The target was a DUF4926 domain-containing protein from Wilnyevirus, with the sequence: MSDRSRVDTVDAFAVEPQDYVRFTDGTGVHEGAVLAVEDRGDTVTLVLSDDLEGDTIAYELEALAQVDILGFVSELEEVA

The starting binder was a nanobody (VHH), with the sequence: QVQLQESGGGLVQAGGSLRLSCAASGSISDFKSVDWDRQAPGKQRELVATISSDGSIDYADSVKGRFTISRDNAKNTVYLQMNSLKPEDTAVYYCNAIRPYKDSFLIHYWGQGTQVTVSS

Predicted structure:
Amino acid sequence: MSDRSRVDTVDAFAVEPQDYVRFTDGTGVHEGAVLAVEDRGDTVTLVLSDDLEGDTIAYELEALAQVDILGFVSELEEVA
Amino acid sequence: QVQLQESGGGLVQAGGSLRLSCAASGSISDFKSVDWDRQAPGKQRELVATISSDGSIDYADSVKGRFTISRDNAKNTVYLQMNSLKPEDTAVYYCNAIRPYKDSFLIHYWGQGTQVTVSS
């Protein structure tokens, strides 16, 4: 599990699954939980989930595009 | 979607008071917990106070009796009242929140932080 602990801005290639991110591209500002990252060299594809309905959208970004890390998603722990 | 914004920091003399606010852009009614952490230069980030959805409140020993955490669900805001401030309270204070996501997951959110400086 990622051990990120604060807001950060990273290159798109450094985004990891389970990051909760925000970025801007030619269609606007996007935000959501990263389900998958596909590294394609000069570009990366981020697959986001944007709501509770389970819809996903894939975004292709330049590998060095700036992405804000706003948080992360973790699994619920078993009963404490 | 939820964004957290801290405010209320500043410069204050020892013995003084400040009230920090953590404003959420969305509802906080389903949050599992909201925490205040702090990080002084060159030190590790430490938990200061937490308020849980069941009403439980906990404080670090170093701030008990001086700091009070509270929440206002109508304003989607969590507060940290800091009294009897000491120079060692100098730090960047962060608001963090955790809420349920997709039944089996939690989303962890962070704010960007607000600086508190306590002069002697």
């Amino acid at each position: 599990m990622s051990d990120r602990s604060r807001v950060d801005t990273v290159d798109a290639f450094a985004v990891e699954p389970q990051d909760y991110v925000r970025f801007t591209d030619g269609t606007g500002v996007h935000e959501g939980a990263v389900l998958a990252v596909e590294d394609r060299g000069d570009t990366v594809t981020l697959v986001l989930s944007d709501d509770l309905e389970g819809d996903t959208i894939a975004y292709e970004l330049e590998a060095l595009a700036q992405v804000d890390i706003l948080g992360f998603v973790s699994e619920l722990e078993e009963v404490a | 979607q939820v964004q957290l914004q801290e405010s209320g920091g500043g410069l204050v003399q020892a013995g003084g008071s400040l009230r920090l606010s953590c404003a959420a852009s969305g509802s906080i009614s389903d949050f599992k917990s909201v925490d205040w952490d702090r990080q002084a230069p060159g030190k590790q980030r430490e938990l200061v106070a937490t308020i849980s959805s069941d009403g439980s409140i906990d404080y670090a020993d170093s701030v008990k009796g001086r700091f009070t955490i509270s929440r206002d669900n109508a304003k989607n805001t969590v507060y940290l009242q800091m009294n009897s401030l000491k120079p060692e309270d100098t730090a960047v204070y962060y608001c963090n929140a955790i809420r349920p996501y997709k039944d089996s997951f939690l989303i962890h959110y962070w704010g960007q932080g607000t600086q508190v400086t306590v002069s002697s």

Residues are numbered sequentially along each chain, not by an antibody scheme. The site centred on a target strand running from I69 to S74 and the loop after it. The binder's CDR3 loop lay alongside, with S104, L106 and H108 making backbone-to-backbone hydrogen bonds to target L76, S74 and F72, respectively. Binder Y101, F105, I107 and Y109 covered a neighbouring surface that included target Y20, A33 and V73, while framework residue W110 lay against target R4 to V7, G71 and F72.

All structures, and all verdicts on whether a substitution strengthened, weakened or maintained binding, came from computation rather than measurement. Each mutant was built on, and compared with, the best design up to that point, called the baseline.

The first mutant was Y101->Q/K102->Y. Y101 had rested on target A33 and V73, and K102 had only grazed target D51 and L52. Predicted binding was weaker, and the starting design remained the baseline. The mutant could not be placed reliably on the target, so loss of the aromatic ring at 101 was only a possible explanation.

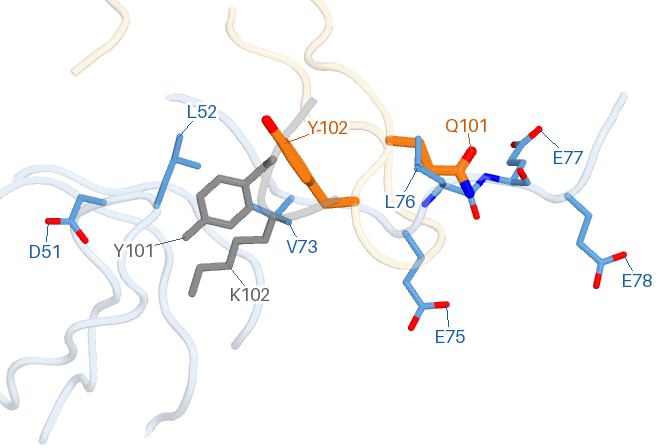
Y101->Q/K102->Y is overlaid on the baseline pose, with old side chains in gray, new ones in orange, and target residues including D51, L52 and V73 in blue. Each close-up shows one of several predicted models, with close polar atoms joined by dashes; a bond that most other predictions lack is treated as absent in the text.

L106->T/I107->E put polar groups in place of two aliphatic side chains, which had touched target L76 and Y20, respectively. The modelled interaction got weaker. No dependable pose emerged, though stripping nonpolar surface from the middle of CDR3 was a plausible cause.

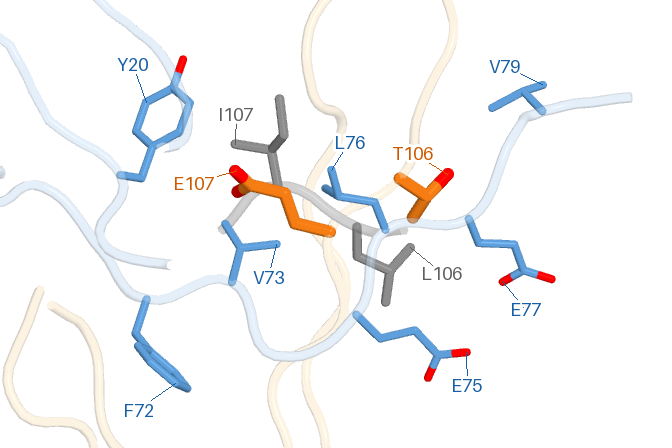
L106->T/I107->E is shown near target Y20, F72, V73 and L76.

In Y101->R/F105->Y, arginine replaced the ring over target A33 and V73, and a hydroxyl was added to the ring lying along target V73, S74 and E75. The predicted effect was negative. The mutant's position was too uncertain for contacts to explain the result.

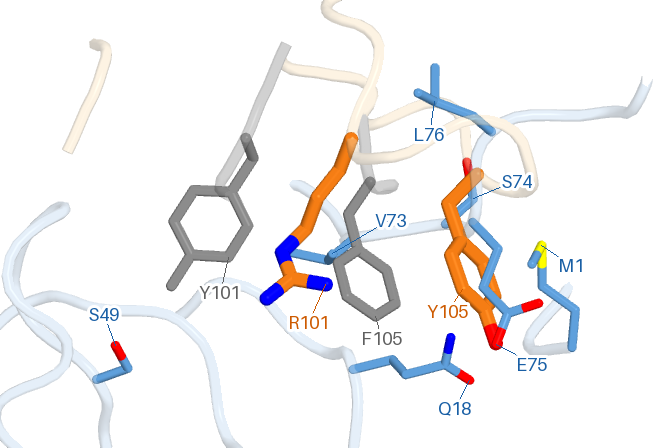
Y101->R/F105->Y is superimposed on the baseline pose beside target S49, V73, S74 and E75.

S104->W/H108->W enlarged two residues whose backbones had bonded to target L76 and F72. H108 had also leaned on target F72 and hydrogen-bonded to target S74. Predicted binding was weaker. The indoles may have been too bulky beside the strand, but there was no trustworthy pose to confirm this.

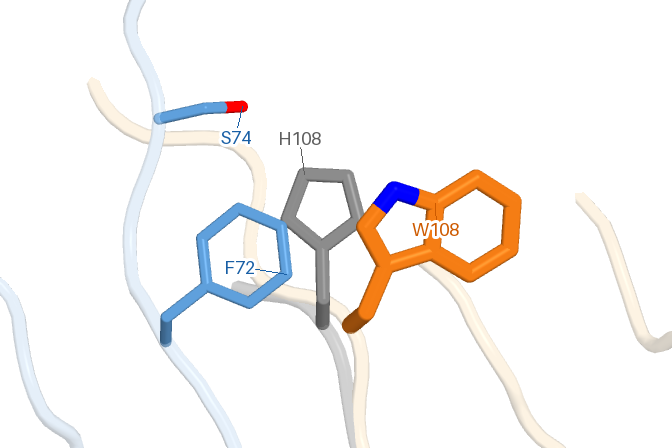
H108->W is overlaid on the baseline pose next to target F72 and S74.

Y101->W/Y109->N exchanged two tyrosines, the first on target A33 and V73 and the second on target Y20. The modelled interaction got stronger, and this mutant became the baseline. W101 kept the old contacts, reached target S49 and D51, and hydrogen-bonded to the backbone of target D50. N109 still touched target Y20, while binder R99 gained a hydrogen bond to that tyrosine and a salt bridge to target D51. An indole, with its broad face and NH donor, probably suited this border between nonpolar and polar surface, although neither substitution was tested alone.

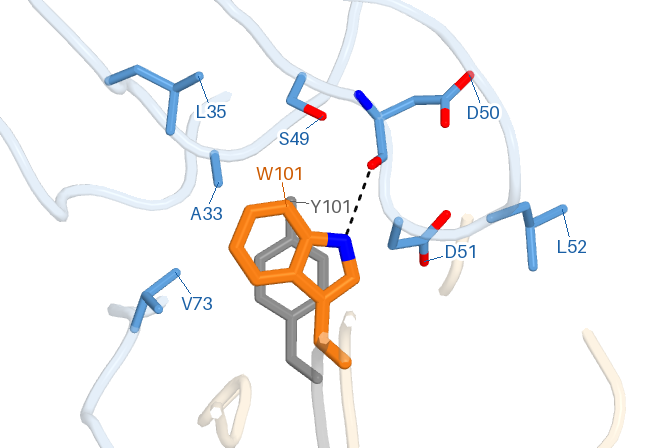
Y101->W is shown among target A33, S49, D50, D51 and V73.

W101->Q/I107->F removed that indole from its place between target A33, V73 and the S49 to D51 segment, and put a ring where I107 had met target Y20. Predicted binding was much weaker, so neither substitution was kept. The complex could not be modelled with confidence. All mutants with glutamine or arginine at 101 had now fared poorly, suggesting a need for an aromatic residue there.

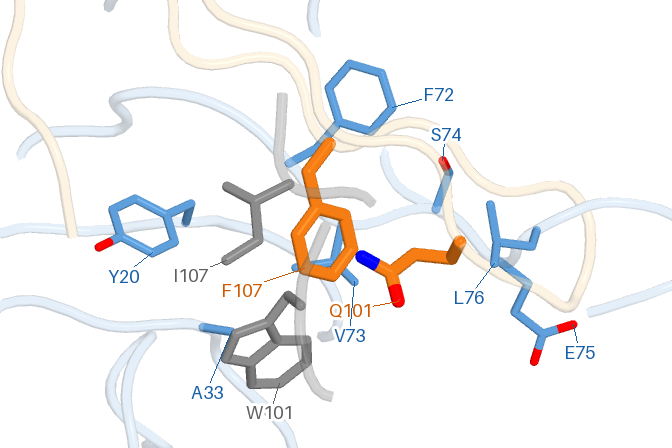
W101->Q/I107->F is laid over the baseline pose with target Y20, A33 and V73.

I107->L/N109->L placed leucine at two positions that both touched target Y20. The predicted effect was positive, and both leucines joined W101 in the baseline. Each retained the contact with target Y20, and L107 also reached target V73. Elsewhere, binder Y94 gained a hydrogen bond to target R6, binder K102 moved its bond from target S49 to the D50 backbone, and binder R99 lost its bond to target Y20. Better nonpolar coverage of that tyrosine may have outweighed both this loss and a close approach of like charges, binder R45 and target R6.

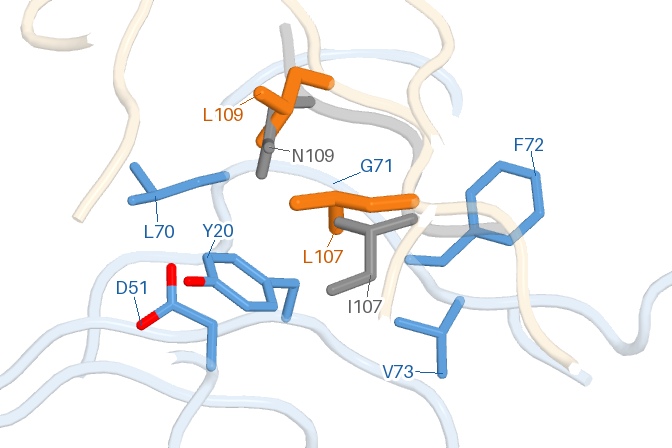
I107->L/N109->L is shown around target Y20, with L70 to V73 nearby.

W101->F/L107->I shrank the ring spanning target A33, V73 and S49 to D51, and restored isoleucine where leucine had bridged target Y20 and V73. The modelled interaction got weaker. F101 touched the same residues as the tryptophan, but I107 fell short of target V73, and binder Y94 lost its bond to target R6. A smaller ring, poorer packing at 107, or both could have been responsible.

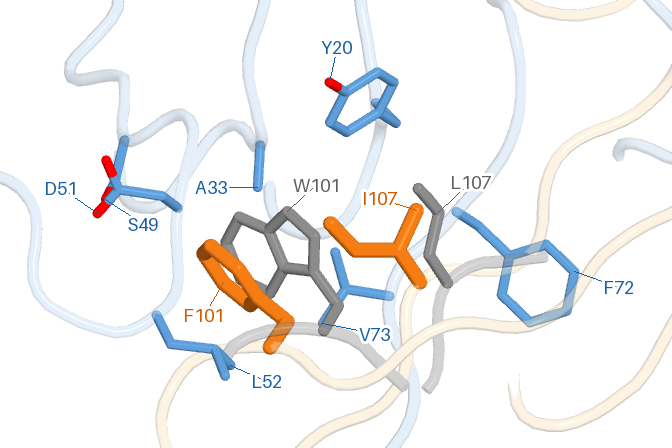
W101->F/L107->I is shown against target Y20, A33, D51 and V73.

F105->L/L106->H altered the side chain on target S74 and E75 and its neighbour on target L76. Predicted binding was essentially unchanged, and the baseline was retained. Both new residues preserved those contacts, and the backbone bond from 106 to target S74 survived, although binder S104 lost its bond to target L76. These positions apparently tolerated some variation in side chain.

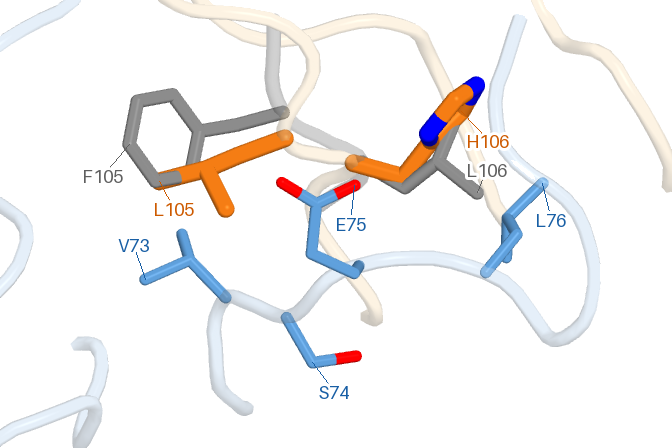
F105->L/L106->H is shown along target V73 to L76.

I98->V/L106->Y trimmed a residue with no persistent target contact and replaced the leucine that had touched target L76 and paired with the S74 backbone. Predicted binding was stronger, and both substitutions entered the baseline. Y106 kept the backbone bond and spread across target E75, L76 and E77, whereas V98 only brushed that last residue. Binder K32 also met target E77, and binder H108 switched its hydrogen bond from target S74 to the L76 backbone, which binder S104 released. The tyrosine's wider coverage of this loop was the likeliest explanation, though a contribution from V98 could not be excluded.

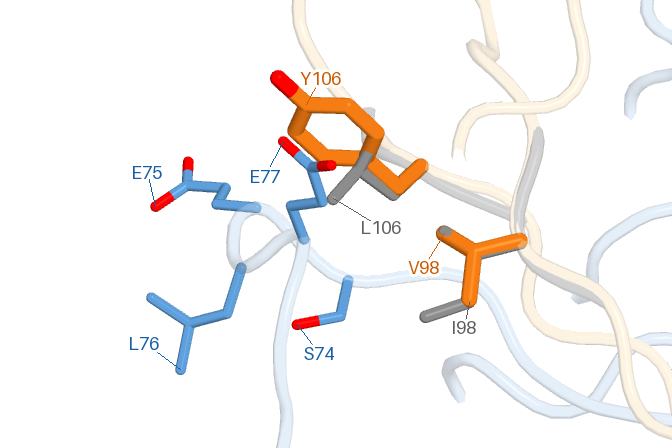
I98->V/L106->Y is shown beside target S74 to E77.

In K102->R/L109->F, the outgoing lysine had hydrogen-bonded to target S49 and the D50 backbone and touched G54, while the leucine had rested on target Y20. The predicted effect was strongly negative. R102 retained only the bond to target S49, and F109 left target Y20 for a glancing contact with L70 and G71. Both larger side chains seemed to fit less well, despite conserving charge or hydrophobicity.

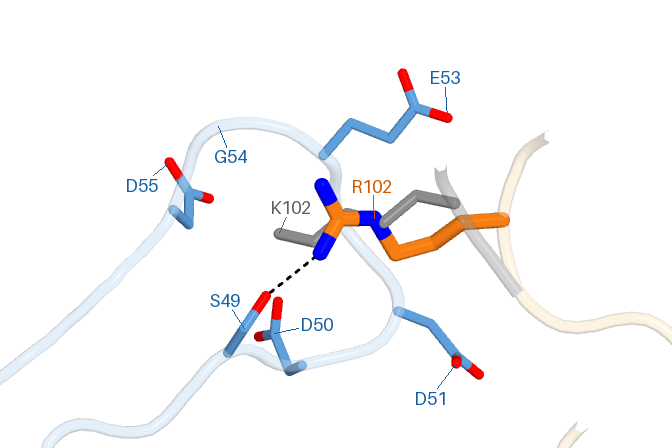
K102->R is shown facing target S49, D50, D51 and G54.

F105->Q/Y106->N substituted amides for two rings that together had covered target V73 to E77. The modelled interaction got weaker. Q105 maintained its predecessor's contacts, but N106 held only the backbone bond to target S74. The lost packing over target E75 to E77 was a likely cause, implying that backbone pairing supplied only part of this position's value.

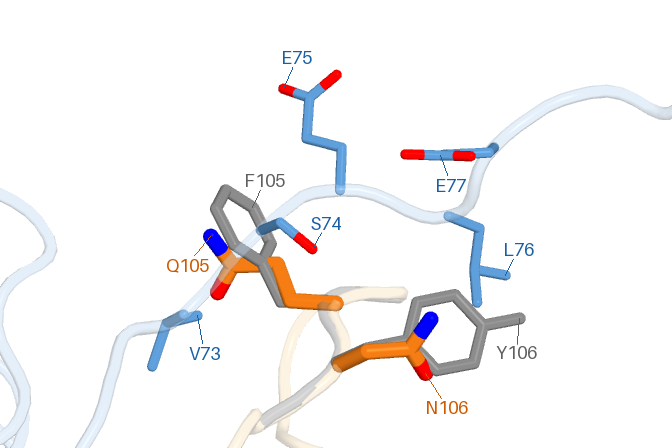
F105->Q/Y106->N is shown along target V73 to E77.

F105->M/H108->M introduced two methionines. F105 had lain along target V73 to E75, and H108 had touched target F72 and E77 while bonding to the backbones of target F72 and L76. Predicted binding was much weaker. M105 kept the same partners, but M108 retained only its interactions with target F72. Since leucine at 105 had been tolerated in an earlier pair, loss of the histidine's hydrogen-bonding ring was the more probable cause.

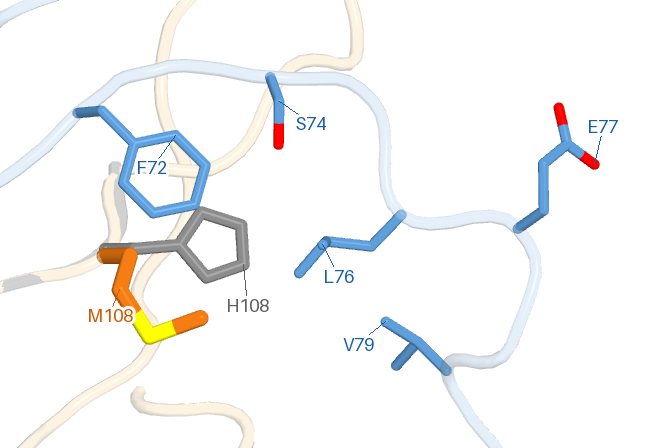
H108->M is shown with target F72, S74, L76 and E77.

W101->F/F105->H reduced the ring touching target Y20, A33, D50, D51 and V73, and put a more polar ring along target V73 to E75. The predicted effect was negative. F101 no longer reached target Y20, and H105 lost target V73. Thinner coverage of this nonpolar patch may have been to blame, and both F101 mutants were consistent with a preference for tryptophan.

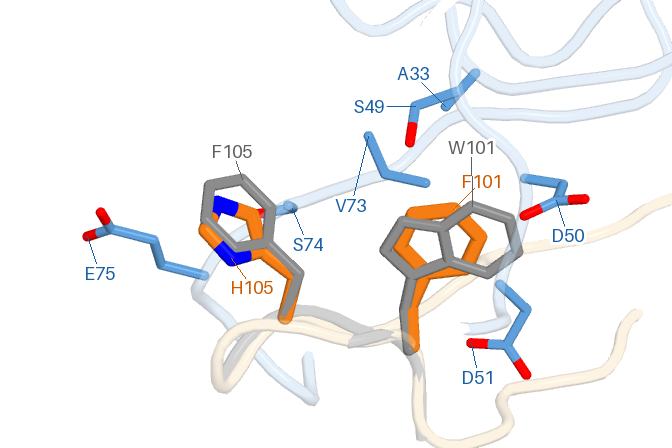
W101->F/F105->H is shown near target A33, D51, V73 and E75.

R99->Y/Y106->T replaced the arginine salt-bridged to target D51 and the tyrosine covering target E75 to E77. Predicted binding was weaker than for the baseline. Y99 found no stable partner. T106 added a hydrogen bond to target S74 but, of the three loop residues, touched only L76. The new bond apparently did not make up for the lost charge pair and packing.

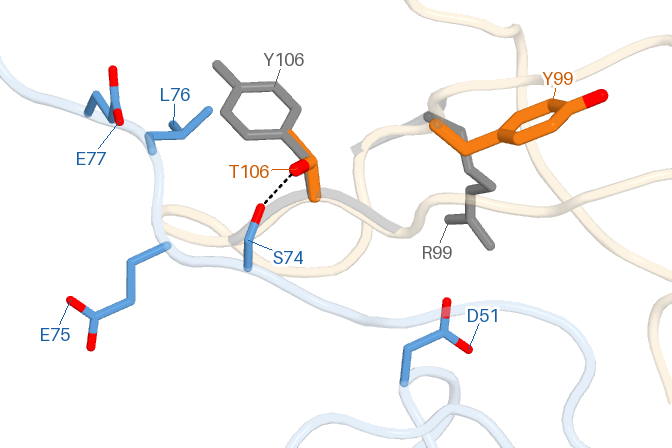
R99->Y/Y106->T is shown with target D51 and S74 to E77.

H108->F/L109->I changed the histidine engaging target F72, L76 and E77 and the leucine on target Y20. The modelled interaction got much weaker. F108 stayed paired with target F72 and touched target S74 and V79, but lost the bond to the L76 backbone. I109 slipped off target Y20 and only skimmed L70 and G71. As with methionine, nonpolar contact at 108 seemed a poor replacement for histidine, although the altered branching at 109 may have mattered too.

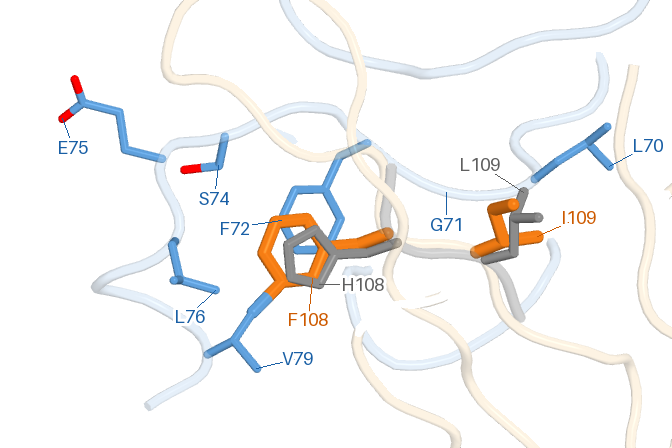
H108->F/L109->I is shown beside target L70, G71, F72, S74 and V79.

F105->Y/L107->T brought hydroxyl groups to the position along target V73 to E75 and the one bridging target Y20 and V73. The predicted effect was strongly negative. Y105 lost target V73, and binder K102 lost its contacts with target D50 and G54. T107 kept both partners, so the contacts did not fully explain the size of the drop. A small polar side chain may have covered the patch less effectively than leucine.

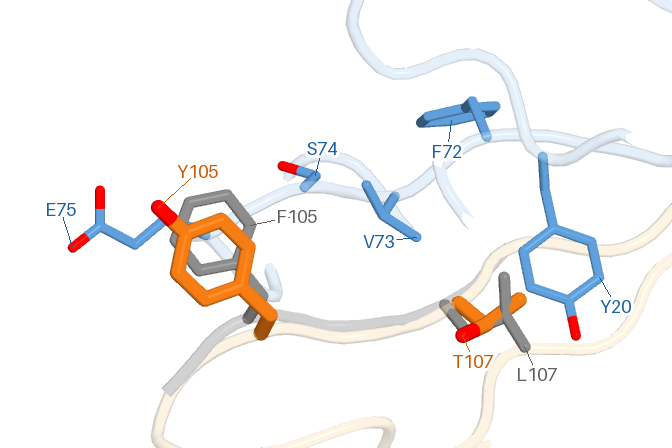
F105->Y/L107->T is shown against target Y20 and F72 to E75.

V98->I/L107->F enlarged a residue at the fringe of target E77 and the leucine between target Y20 and V73. Predicted binding was far weaker. Both new residues gained contacts, I98 with target E77 and E78 and F107 with target D51, but binder W101 and K102 both lost hold of target D50. The ring at 107 may have crowded them away from that loop.

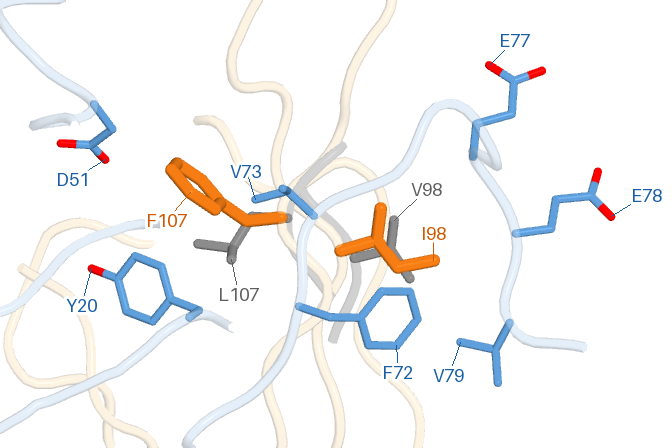
V98->I/L107->F is shown among target Y20, D51, V73, E77 and E78.

L107->Y/L109->F substituted aromatic rings for both leucines on target Y20, the first of which had also touched target V73. The modelled interaction got much weaker. Those contacts persisted, and Y107 even hydrogen-bonded to target D51. However, binder W101 again lost target D50, and binder K102 lost its bonds to target S49 and D50. The recurring pattern suggested that a ring at 107 disturbed its neighbours, though F109 could have shared the blame.

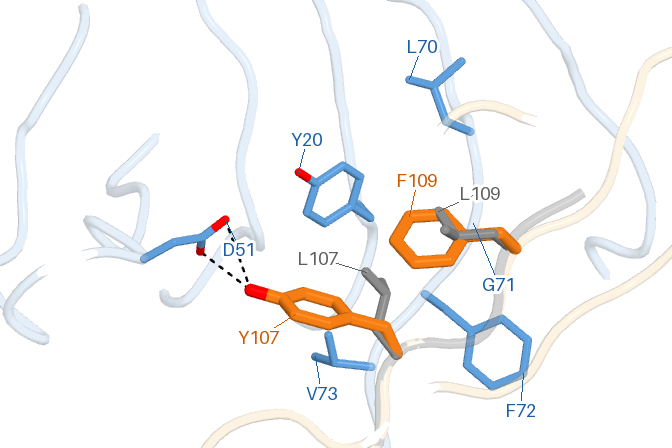
L107->Y/L109->F is shown around target Y20, D51 and V73.

The best design overall carried I98->V/Y101->W/L106->Y/I107->L/Y109->L relative to the start. Its predicted binding was much stronger than that of the starting nanobody, and its interface was modelled with confidence. Its sequence was: QVQLQESGGGLVQAGGSLRLSCAASGSISDFKSVDWDRQAPGKQRELVATISSDGSIDYADSVKGRFTISRDNAKNTVYLQMNSLKPEDTAVYYCNAVRPWKDSFYLHLWGQGTQVTVSS

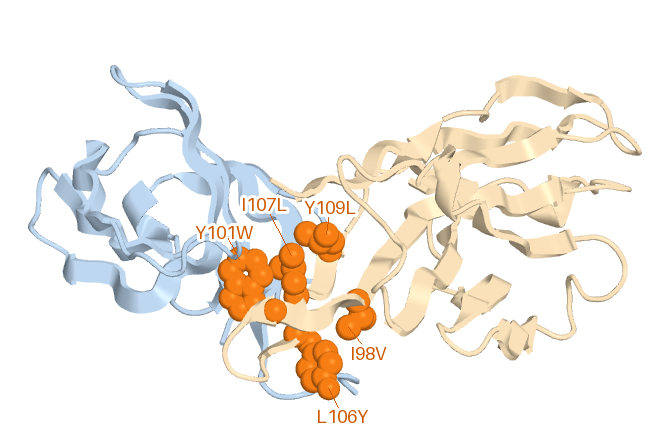
The whole final complex is shown with the target in pale blue, the binder in pale orange, and side chains that differ from the start as orange spheres.

Taken together, the predictions favored a CDR3 paired through the backbones of 106 and 108 with target S74 and F72, with framework W110 extending the pairing to target L70 and covering target R4 to V7. Because substitutions came in pairs, the side-chain preferences were inferences. They pointed to tryptophan at 101 across target Y20, A33, D50, D51 and V73, leucines at 107 and 109 around target Y20, tyrosine at 106 over target E75 to E77, and histidine at 108 to combine packing with hydrogen bonding. Binder R99 and K102 supplied positive charge beside the acidic target D50 and D51, and position 105 did best with a nonpolar phenylalanine or leucine.

The predictions disfavored mutants with smaller or nonaromatic residues at 101, short polar residues at 106, polar or aromatic residues at 107, purely nonpolar residues at 108, and phenylalanine or isoleucine at 109. Added contacts did not improve predicted binding when the binder's hold on the target's D50 loop was loosened along the way.